# Designing a minibinder for an SCP domain-containing protein

The target is an SCP domain-containing protein from Actinomycetes, and the sequence used here may be just one domain of it. Its binding site is a largely nonpolar helical surface with neighbouring loops.

Target sequence: MITSMRSRLTASLATIAVTSATLISGGAATASAQALPPFIPQHVVDGLISQARAAVPAEVWAAVGSTEMMYRPVSGGLREGIVREIDSYRVSKGLRVLAPNADLDREAQAWADRLAAQDAVYHNQALLSRGFGENIVAAGTHCGAVCLVDLWKNSPGHNDNLIDPGYRSAGMGIAYSAGGKVFVVHNFAY

Starting binder, 64 residues: MRAFSIRQDDDGNYYLSNPALEGLPPIYLSDEVLAEIKRKQPGRSRRERRAIAVAVALRAIMAA

Backbone model:
């Protein structure tokens, strides 16, 4: 008997064939879980999720019981590092730290996902026309929080946003492209 | 979705493929993940089946 595990399935997902013998694993109420291989960096995982969020329709996420995947922040470690660098920089200039803004977080994340999916950098003109500020950076994934914030500091227009004394709150979105770049969108409100 | 695929190695094991994983250990899919994918694909278009496979795989990885 030929092993059923040796089917010649190239690039086709629909042909994972199981004969009339039913898979016995737990019922539909239990969603599968699987350990991440220990050497996959979190930023790579975040990038995969960002790409999937941009490409997988919301109804598919709902169908697989995973609607939270549409809205979950992609990276907490890098986000925290960037916020810390910006807060420290503003304090060094005698400015208050910016308050979190959940609505701006959602807008920034949606924009970052779009930019990463297109591997392109351009402003959210609708956001700007509403009177918000916006900084965007894209860089190789080796560029961490300090590296990314330094790119903004060394760009006069971007630096002006970082240290504008009138801003009171901010949102941030982080996404990774298939090409291995990180995209950060940081928007500001008075 | 065009960057994602599920591929099979020479030993018959399935793994998630994406350019961001190049040079890294493969993310093999467990029998439980494959069973969930198969359970959720019937009645779906080819495009939907691919999206389901990617969504299940990533959700399962993030749940660990």
């Amino acid at each position: 008997m030929i092993t059923s595990m040796r089917s010649r399935l190239t690039a086709s997902l629909a042909t994972i064939a199981v004969t009339s013998a039913t898979l016995i694993s737990g019922g539909a109420a239990t969603a599968s879980a699987q350990a991440l291989p220990p050497f996959i960096p979190q930023h790579v995982v975040d990038g995969l999720i960002s790409q999937a969020r941009a490409a997988v329709p919301a109804e598919v996420w709902a169908a697989v019981g995973s609607t939270e995947m549409m809205y979950r922040p992609v990276s907490g470690g890098l986000r925290e590092g960037i916020v810390r660098e910006i807060d420290s920089y503003r304090v060094s200039k005698g400015l208050r730290v910016l308050a979190p803004n959940a609505d701006l977080d959602r807008e920034a994340q949606a924009w970052a996902d779009r930019l990463a999916a297109q591997d392109a950098v351009y402003h959210n003109q609708a956001l700007l026309s509403r009177g918000f500020g916006e900084n965007i950076v894209a860089a190789g994934t080796h560029c961490g929080a300090v590296c990314l914030v330094d790119l903004w500091k060394n760009s006069p227009g971007h630096n002006d946003n970082l240290i504008d004394p009138g801003y009171r709150s901010a949102g941030m979105g982080i996404a990774y492209s298939a090409g291995g770049k990180v995209f950060v969108v940081h928007n500001f409100a008075y | 979705m065009r960057a994602f695929s599920i591929r099979q190695d020479d030993d018959g094991n399935y793994y998630l493929s994406n350019p961001a994983l190049e040079g890294l250990p493969p993310i093999y899919l467990s029998d439980e993940v494959l069973a969930e994918i198969k359970r959720k694909q019937p009645g779906r278009s080819r495009r939907e089946r691919r999206a389901i496979a990617v969504a299940v795989a990533l959700r399962a990885i993030m749940a660990a």

At the start, the binder's second helix lies against target Leu48, Ile49, Trp61, Val64 and Met69. Its loops cover target Ile40, Val44 and Leu48 and form hydrogen bonds with target Gln34 and Gln51.

The structures and binding effects here, however plausible, are all computed and not measured. Each mutant is compared with the parent sequence, meaning the best design up to that point.

## The binder's middle loop and first helix

The first mutant changes binder leucine 24 to arginine and lysine 40 to glutamine. Leu24 rests on target Ile40, Pro41 and Val44, while Lys40 touches target Val64 and hydrogen-bonds to its backbone. Would you call the predicted binding better, worse or tied?

Far worse, so the parent sequence stays. The model cannot place this mutant reliably. A charge on a nonpolar patch may be costly, and glutamine may be too short to replace lysine's bond, but the two effects cannot be separated.

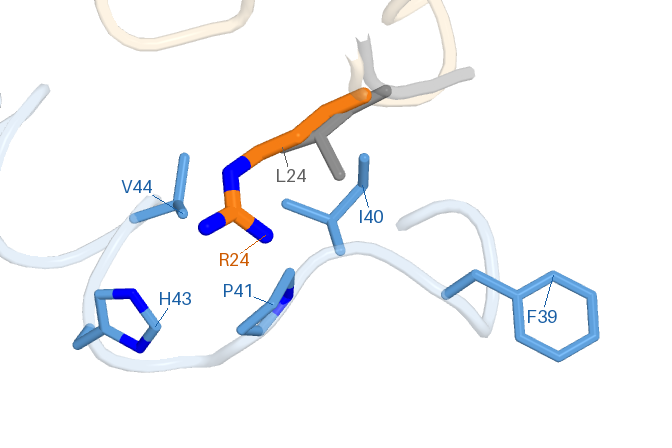
Leucine 24 to arginine, overlaid on the parent's pose near target Ile40, Pro41 and Val44, with the old side chain gray, the new one orange and target residues blue. In every panel, a dashed line is a polar contact in that particular model; the description keeps to bonds found in a majority of the models.

Binder Arg39, in the first helix, only grazes target Gly27, Ala28 and Thr30. Imagine changing arginine 39 to leucine and nothing else: how would the affinity compare?

Predicted affinity is roughly unchanged, and the edit is not kept. Leu39 finds no lasting contact. As the pose shifts, binder Ala55 picks up target Val64, binder Ile52 loses it, and binder Arg59 loses its hydrogen bond to target Ser66. Position 39 seems too peripheral to matter much.

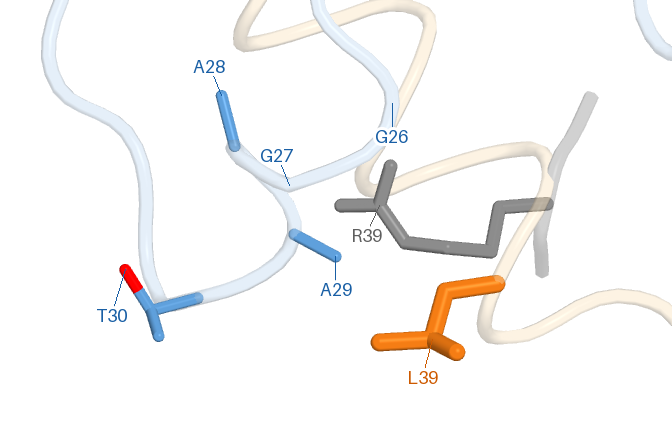
Arginine 39 to leucine, with target Gly27, Ala28 and Thr30.

## Around target Leu48 and the binder's tail

The next mutant changes binder alanine 20 to leucine and methionine 62 to alanine. Ala20, in a loop, brushes target Val44, Leu48, Gln51 and Ala178. Met62, late in the second helix, sits against target Ile49, Met69 and Arg72. Is this mutant predicted to bind more strongly?

Yes, it is, and it becomes the parent sequence. Leu20 reaches target Gly47, Leu48, Gln51, Thr141, Tyr176 and Gly180, and its backbone bonds to Thr141. Ala62 still touches target Met69 and Arg72 and adds a backbone hydrogen bond to Arg72. In the shifted pose, binder Pro19, Ile27 and Leu58 gain target Gly179, Leu36 and Ala52, respectively. Leucine may fill spare room while alanine lets the helix settle closer, though neither can be credited alone.

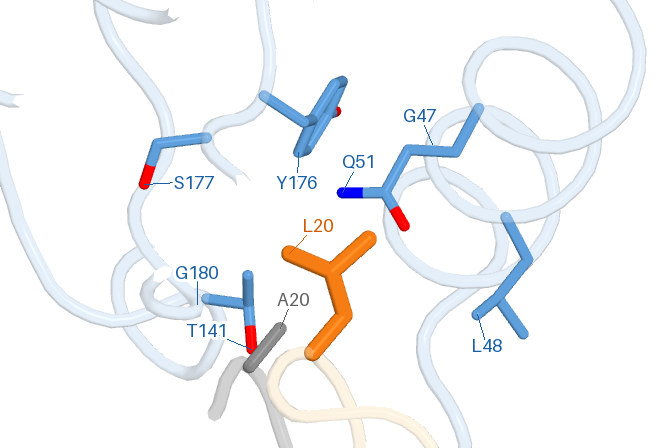
Alanine 20 to leucine, with target Gly47, Leu48, Gln51, Thr141 and Tyr176.

Next door, binder Leu21 lies against target Leu48. Does changing leucine 21 to glutamine improve binding?

No, predicted binding is far weaker, and the edit is dropped. No dependable pose emerges. Glutamine is similar in size but ends in a polar amide, which probably sits poorly against a leucine that offers no hydrogen bond in return. As a lone edit, it is good evidence that position 21 favors a nonpolar side chain.

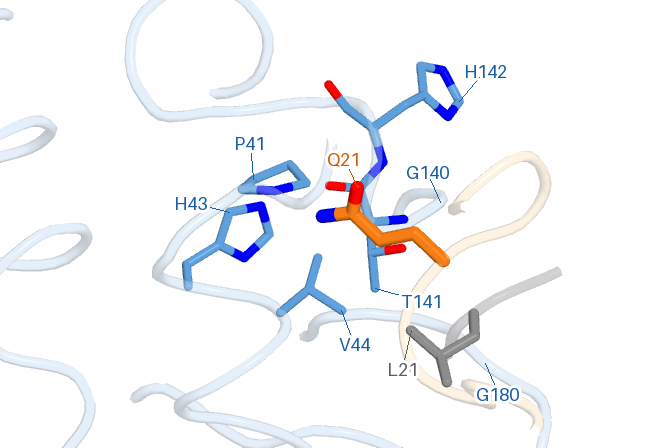
Leucine 21 to glutamine, overlaid on the parent's pose near target Pro41, His43 and Val44.

Now take binder lysine 38 to leucine with alanine 64 to valine. Lys38, in the first helix, has no regular contact with the target, and the terminal Ala64 touches target Leu36. Is the predicted result better, worse or a tie?

Much worse, with no reliable placement, so neither edit is kept. Branched valine might crowd the binder's tail, or an exposed leucine might disturb the first helix. The contacts cannot settle which.

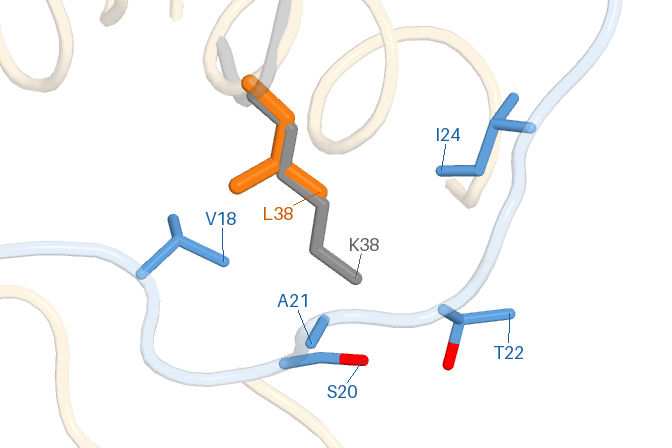
Lysine 38 to leucine, overlaid on the parent's pose near target Val18, Ala21 and Ile24.

Binder Leu58, in the second helix, nestles against target Leu48, Ile49 and Ala52. Suppose the only edit is leucine 58 to valine: what happens to affinity?

It is predicted to be higher, and this mutant becomes the parent sequence. Val58 keeps target Ile49 and Ala52 but gives up Leu48, while the pose shifts and binder Ala55 gains target Val56. A shorter side chain that is still nonpolar probably lets the helix seat more comfortably. Touching more residues does not always mean fitting better.

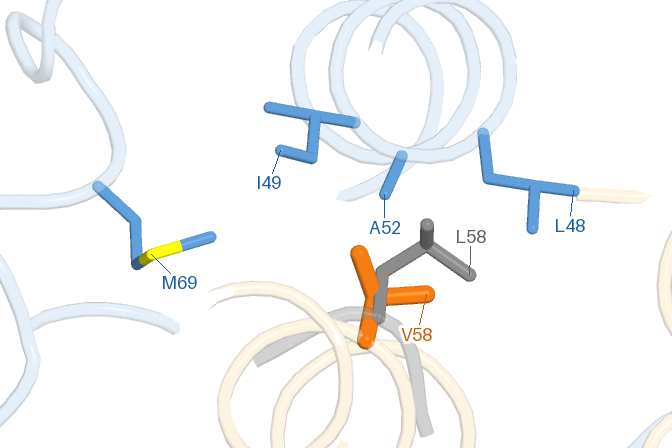
Leucine 58 to valine, with target Leu48, Ile49, Ala52 and Met69.

## The loop at target Gln34 and Pro37, and sites away from the interface

This mutant changes binder proline 25 to tyrosine and leucine 29 to serine. Pro25 rests on target Pro37, and Leu29 makes only glancing contact with target Gln34. Is stronger binding predicted?

No, it is predicted to be much weaker, and the parent sequence stands. The binder's position becomes uncertain. Proline restricts the backbone, so losing it may loosen the loop, and serine removes nonpolar bulk that could support the same stretch.

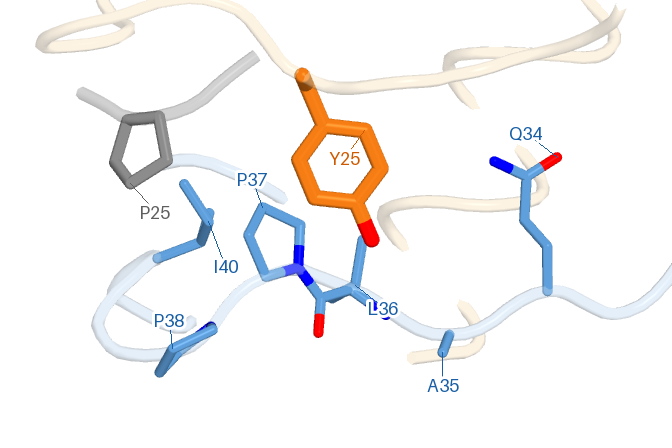
Proline 25 to tyrosine, overlaid on the parent's pose near target Leu36, Pro37 and Pro38.

Another mutant pairs binder proline 25 to phenylalanine with arginine 59 to glycine. Pro25 touches target Pro37, while Arg59 hydrogen-bonds to target Ser66 and the Val64 backbone and leans on Ser66 and Met69. Does this pair help binding?

No, computed binding falls sharply, and both edits are discarded. There is no trustworthy pose to inspect. Glycine cannot make arginine's side-chain bonds and tends to destabilize helices, but the loss of proline could also be responsible.

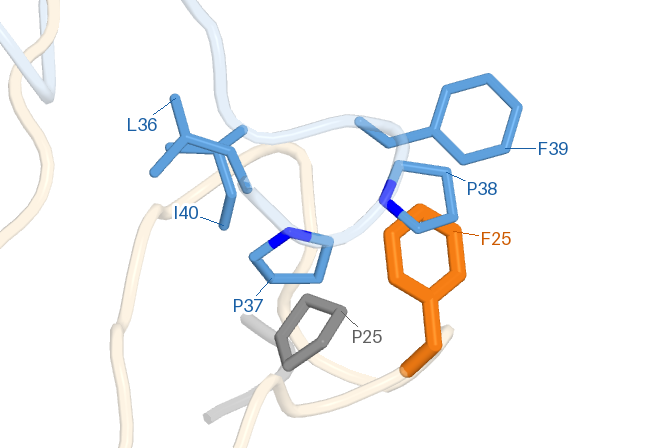
Proline 25 to phenylalanine, overlaid on the parent's pose near target Pro37, Phe39 and Ile40.

Binder Arg7, in a strand, and Arg49, in the second helix, have no consistent contact with the target. How would you rate arginine 7 to leucine with arginine 49 to tyrosine: better, worse or tied?

The prediction is far worse, and the parent sequence is retained. Neither new side chain engages the target, yet the binder adopts a different pose. Contacts at these positions do not explain the result, although the arginines may support the binder's own fold.

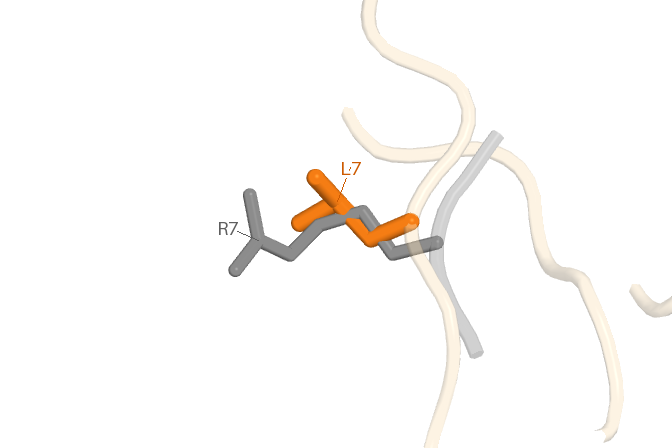
Arginine 7 to leucine, with the earlier binder overlaid on the new pose and no target residue close enough to draw.

Picture a mutant that differs only by binder leucine 29 to isoleucine, where Leu29 just skims target Gln34. How does its affinity compare?

Predicted affinity is comparable, and the edit is not carried forward. Ile29 has no persistent target contact, and binder Lys40 loses its bond to the target Val64 backbone as the pose shifts. Similar size and nonpolar character probably make the swap tolerable.

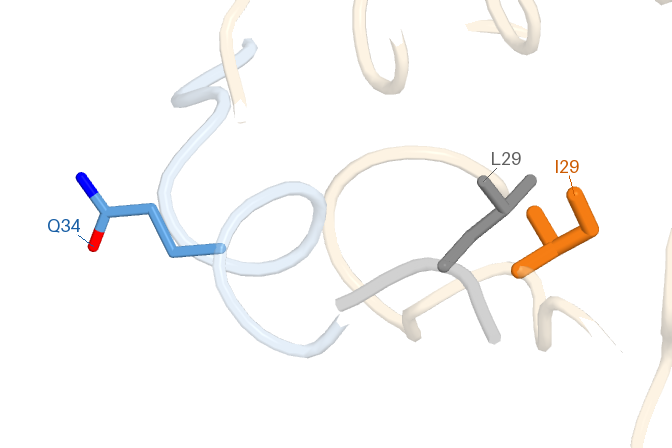
Leucine 29 to isoleucine, with target Gln34.

Here binder proline 25 to phenylalanine comes with leucine 34 to threonine. Pro25 lies on target Pro37, while Leu34, in the first helix, makes no sustained target contact. Is this mutant expected to bind more tightly?

No, it is expected to bind far more weakly, lacks a convincing pose and is set aside. Every mutant with an aromatic ring at position 25 fares this way, which suggests that proline matters. Each carries another edit, however, and here threonine could weaken the helix.

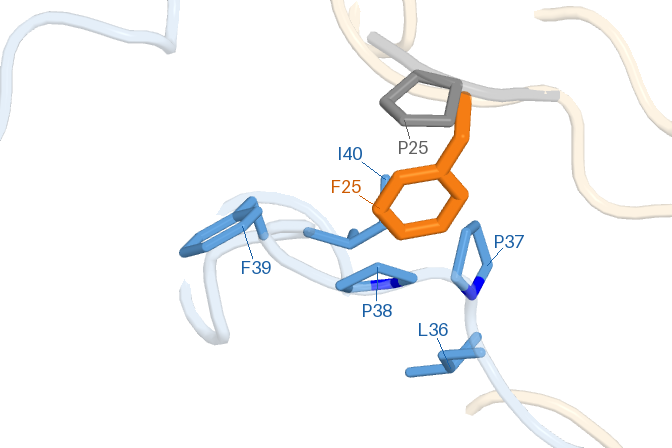
Proline 25 to phenylalanine, overlaid on the parent's pose near target Leu36, Pro37 and Ile40.

## The edges of the site

Consider binder arginine 44 to histidine with alanine 63 to asparagine. Arg44, in a loop, grazes target Ala63, and the binder's own Ala63 lightly touches target Arg72. Do these edits improve binding?

Yes, predicted binding goes up, giving a new parent sequence. Asn63 hydrogen-bonds to target Arg72, His44 holds no regular contact, and binder Ala64 gains target Ala35 in the adjusted pose. Asparagine's amide oxygen suits arginine's hydrogen-bond donors. That is a plausible source of the gain, though His44 may contribute indirectly.

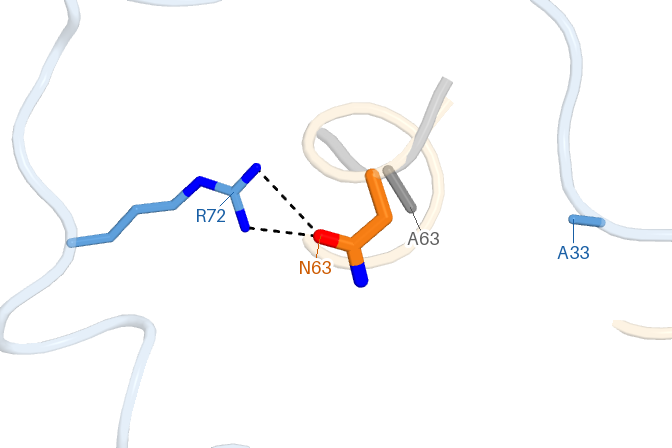
Alanine 63 to asparagine, with target Ala33 and Arg72.

The next edits are binder methionine 1 to leucine and asparagine 18 to histidine. Met1 touches target Ala55, while Asn18 rests on target Leu48 and hydrogen-bonds to Gln51. Is the forecast better, worse or a tie?

Predicted binding is better, and both edits enter the parent sequence. Leu1 keeps target Ala55, and His18 lies against target Leu48, Gln51 and Ala178 without the old hydrogen bond. With the shift in pose, binder Phe4 loses target Leu48 and binder Leu20 loses target Gln51. The broader ring may cover this patch well enough to offset those losses, but its effect is not isolated.

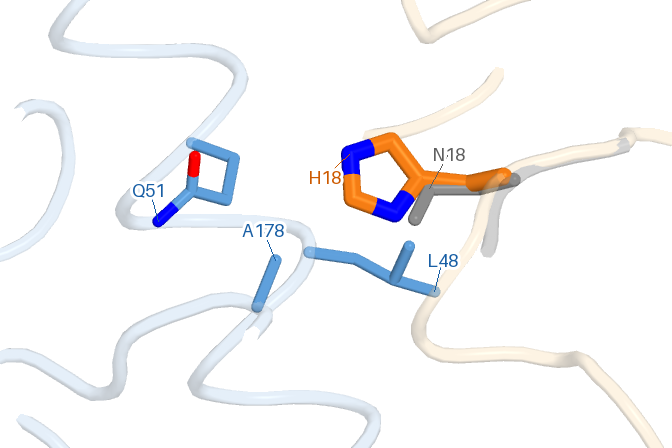
Asparagine 18 to histidine, with the earlier binder overlaid on the new pose beside target Leu48, Gln51 and Ala178.

Binder Ala3 and Pro19, both in loops, have no stable target contact at this stage. Imagine changing alanine 3 to glycine and proline 19 to asparagine: where does affinity go?

It is predicted to be lower, so the parent sequence stays. Gly3 remains unengaged, while Asn19 bonds to the target Ala178 backbone and touches Gly179. The pose shifts, bringing binder Arg2 onto target Ala55 and binder Phe4 back onto target Leu48. These gains do not explain the decline. Both edits free the backbone, which may make the bound shape costlier to hold.

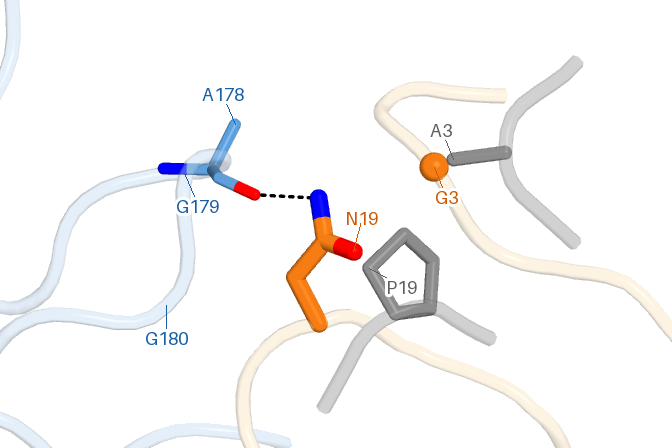
Proline 19 to asparagine and alanine 3 to glycine, with target Ala178, Gly179 and Gly180.

Now combine binder leucine 24 to arginine with alanine 64 to threonine. Leu24 covers target Ile40 and Val44, and Ala64 tucks against target Gln34, Ala35 and Leu36. Is this mutant predicted to bind more strongly?

No, weaker binding is predicted, and neither edit is kept. Arg24 touches target Pro41 and Val44 but leaves Ile40, and Thr64 moves to target Pro37. Binder Tyr28 and Ser30 lose their backbone bonds to target Gln34, and binder Val33 loses touch with it too. Charge at 24 or branching at 64 may displace the loop. Both ideas fit the earlier mutants at these positions, but neither is tested alone.

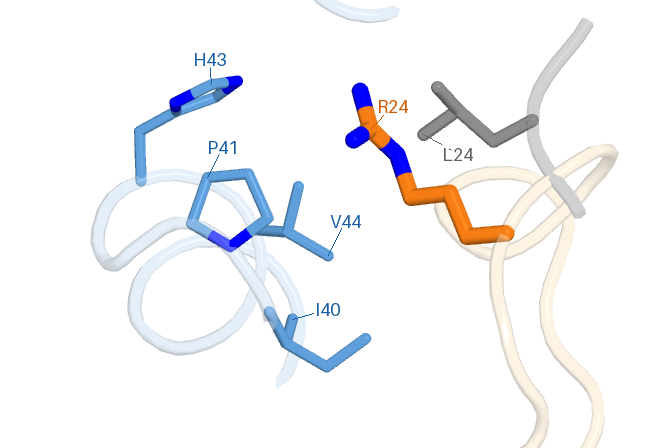
Leucine 24 to arginine, with target Ile40, Pro41, His43 and Val44.

## What the target wants from a binder

The best design carries binder Leu1, His18, Leu20, His44, Val58, Ala62 and Asn63. It is predicted to bind far better than the starting binder, and its modelled interface is confident.

Final sequence: LRAFSIRQDDDGNYYLSHPLLEGLPPIYLSDEVLAEIKRKQPGHSRRERRAIAVAVAVRAIANA

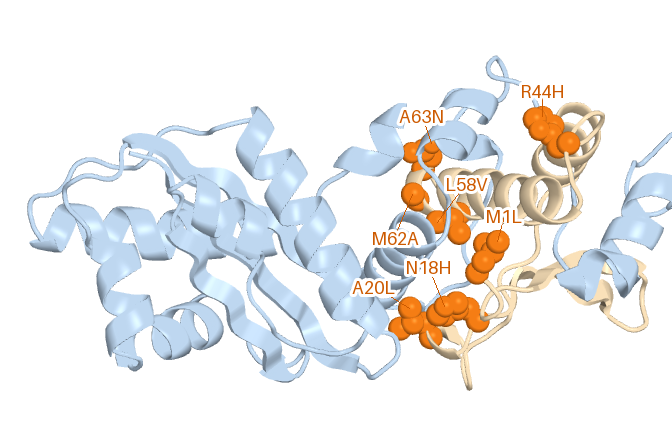
The final complex, with the target pale blue, the binder pale orange and side chains that differ from the start as orange spheres.

The predictions favor nonpolar cover for the target's helical face: binder Leu20 and Leu21 on target Leu48, with His18 alongside, and binder Leu24 on target Ile40 and Val44. In the second helix they favor compact side chains, with binder Val58 against target Ile49 and Ala52, and binder Ala62 against target Ile49, Met69 and Arg72.

Around that core, the favored design supplies hydrogen bonds. The backbone of binder Tyr28 and Ser30 meets target Gln34, binder Lys40 and Arg59 reach the target Val64 backbone, and Arg59 also bonds to target Ser66. Binder Asn63 and the Ala62 backbone hold target Arg72.

The clearest predicted lessons, each from a lone edit, are to prefer valine over leucine at binder position 58 and to avoid polar glutamine at 21. Paired edits argue more tentatively against charge at 24, branching at 64, replacing binder Pro19, Pro25 or Arg59, and assuming that residues outside the interface, such as binder Arg7 and Arg49, are free to change.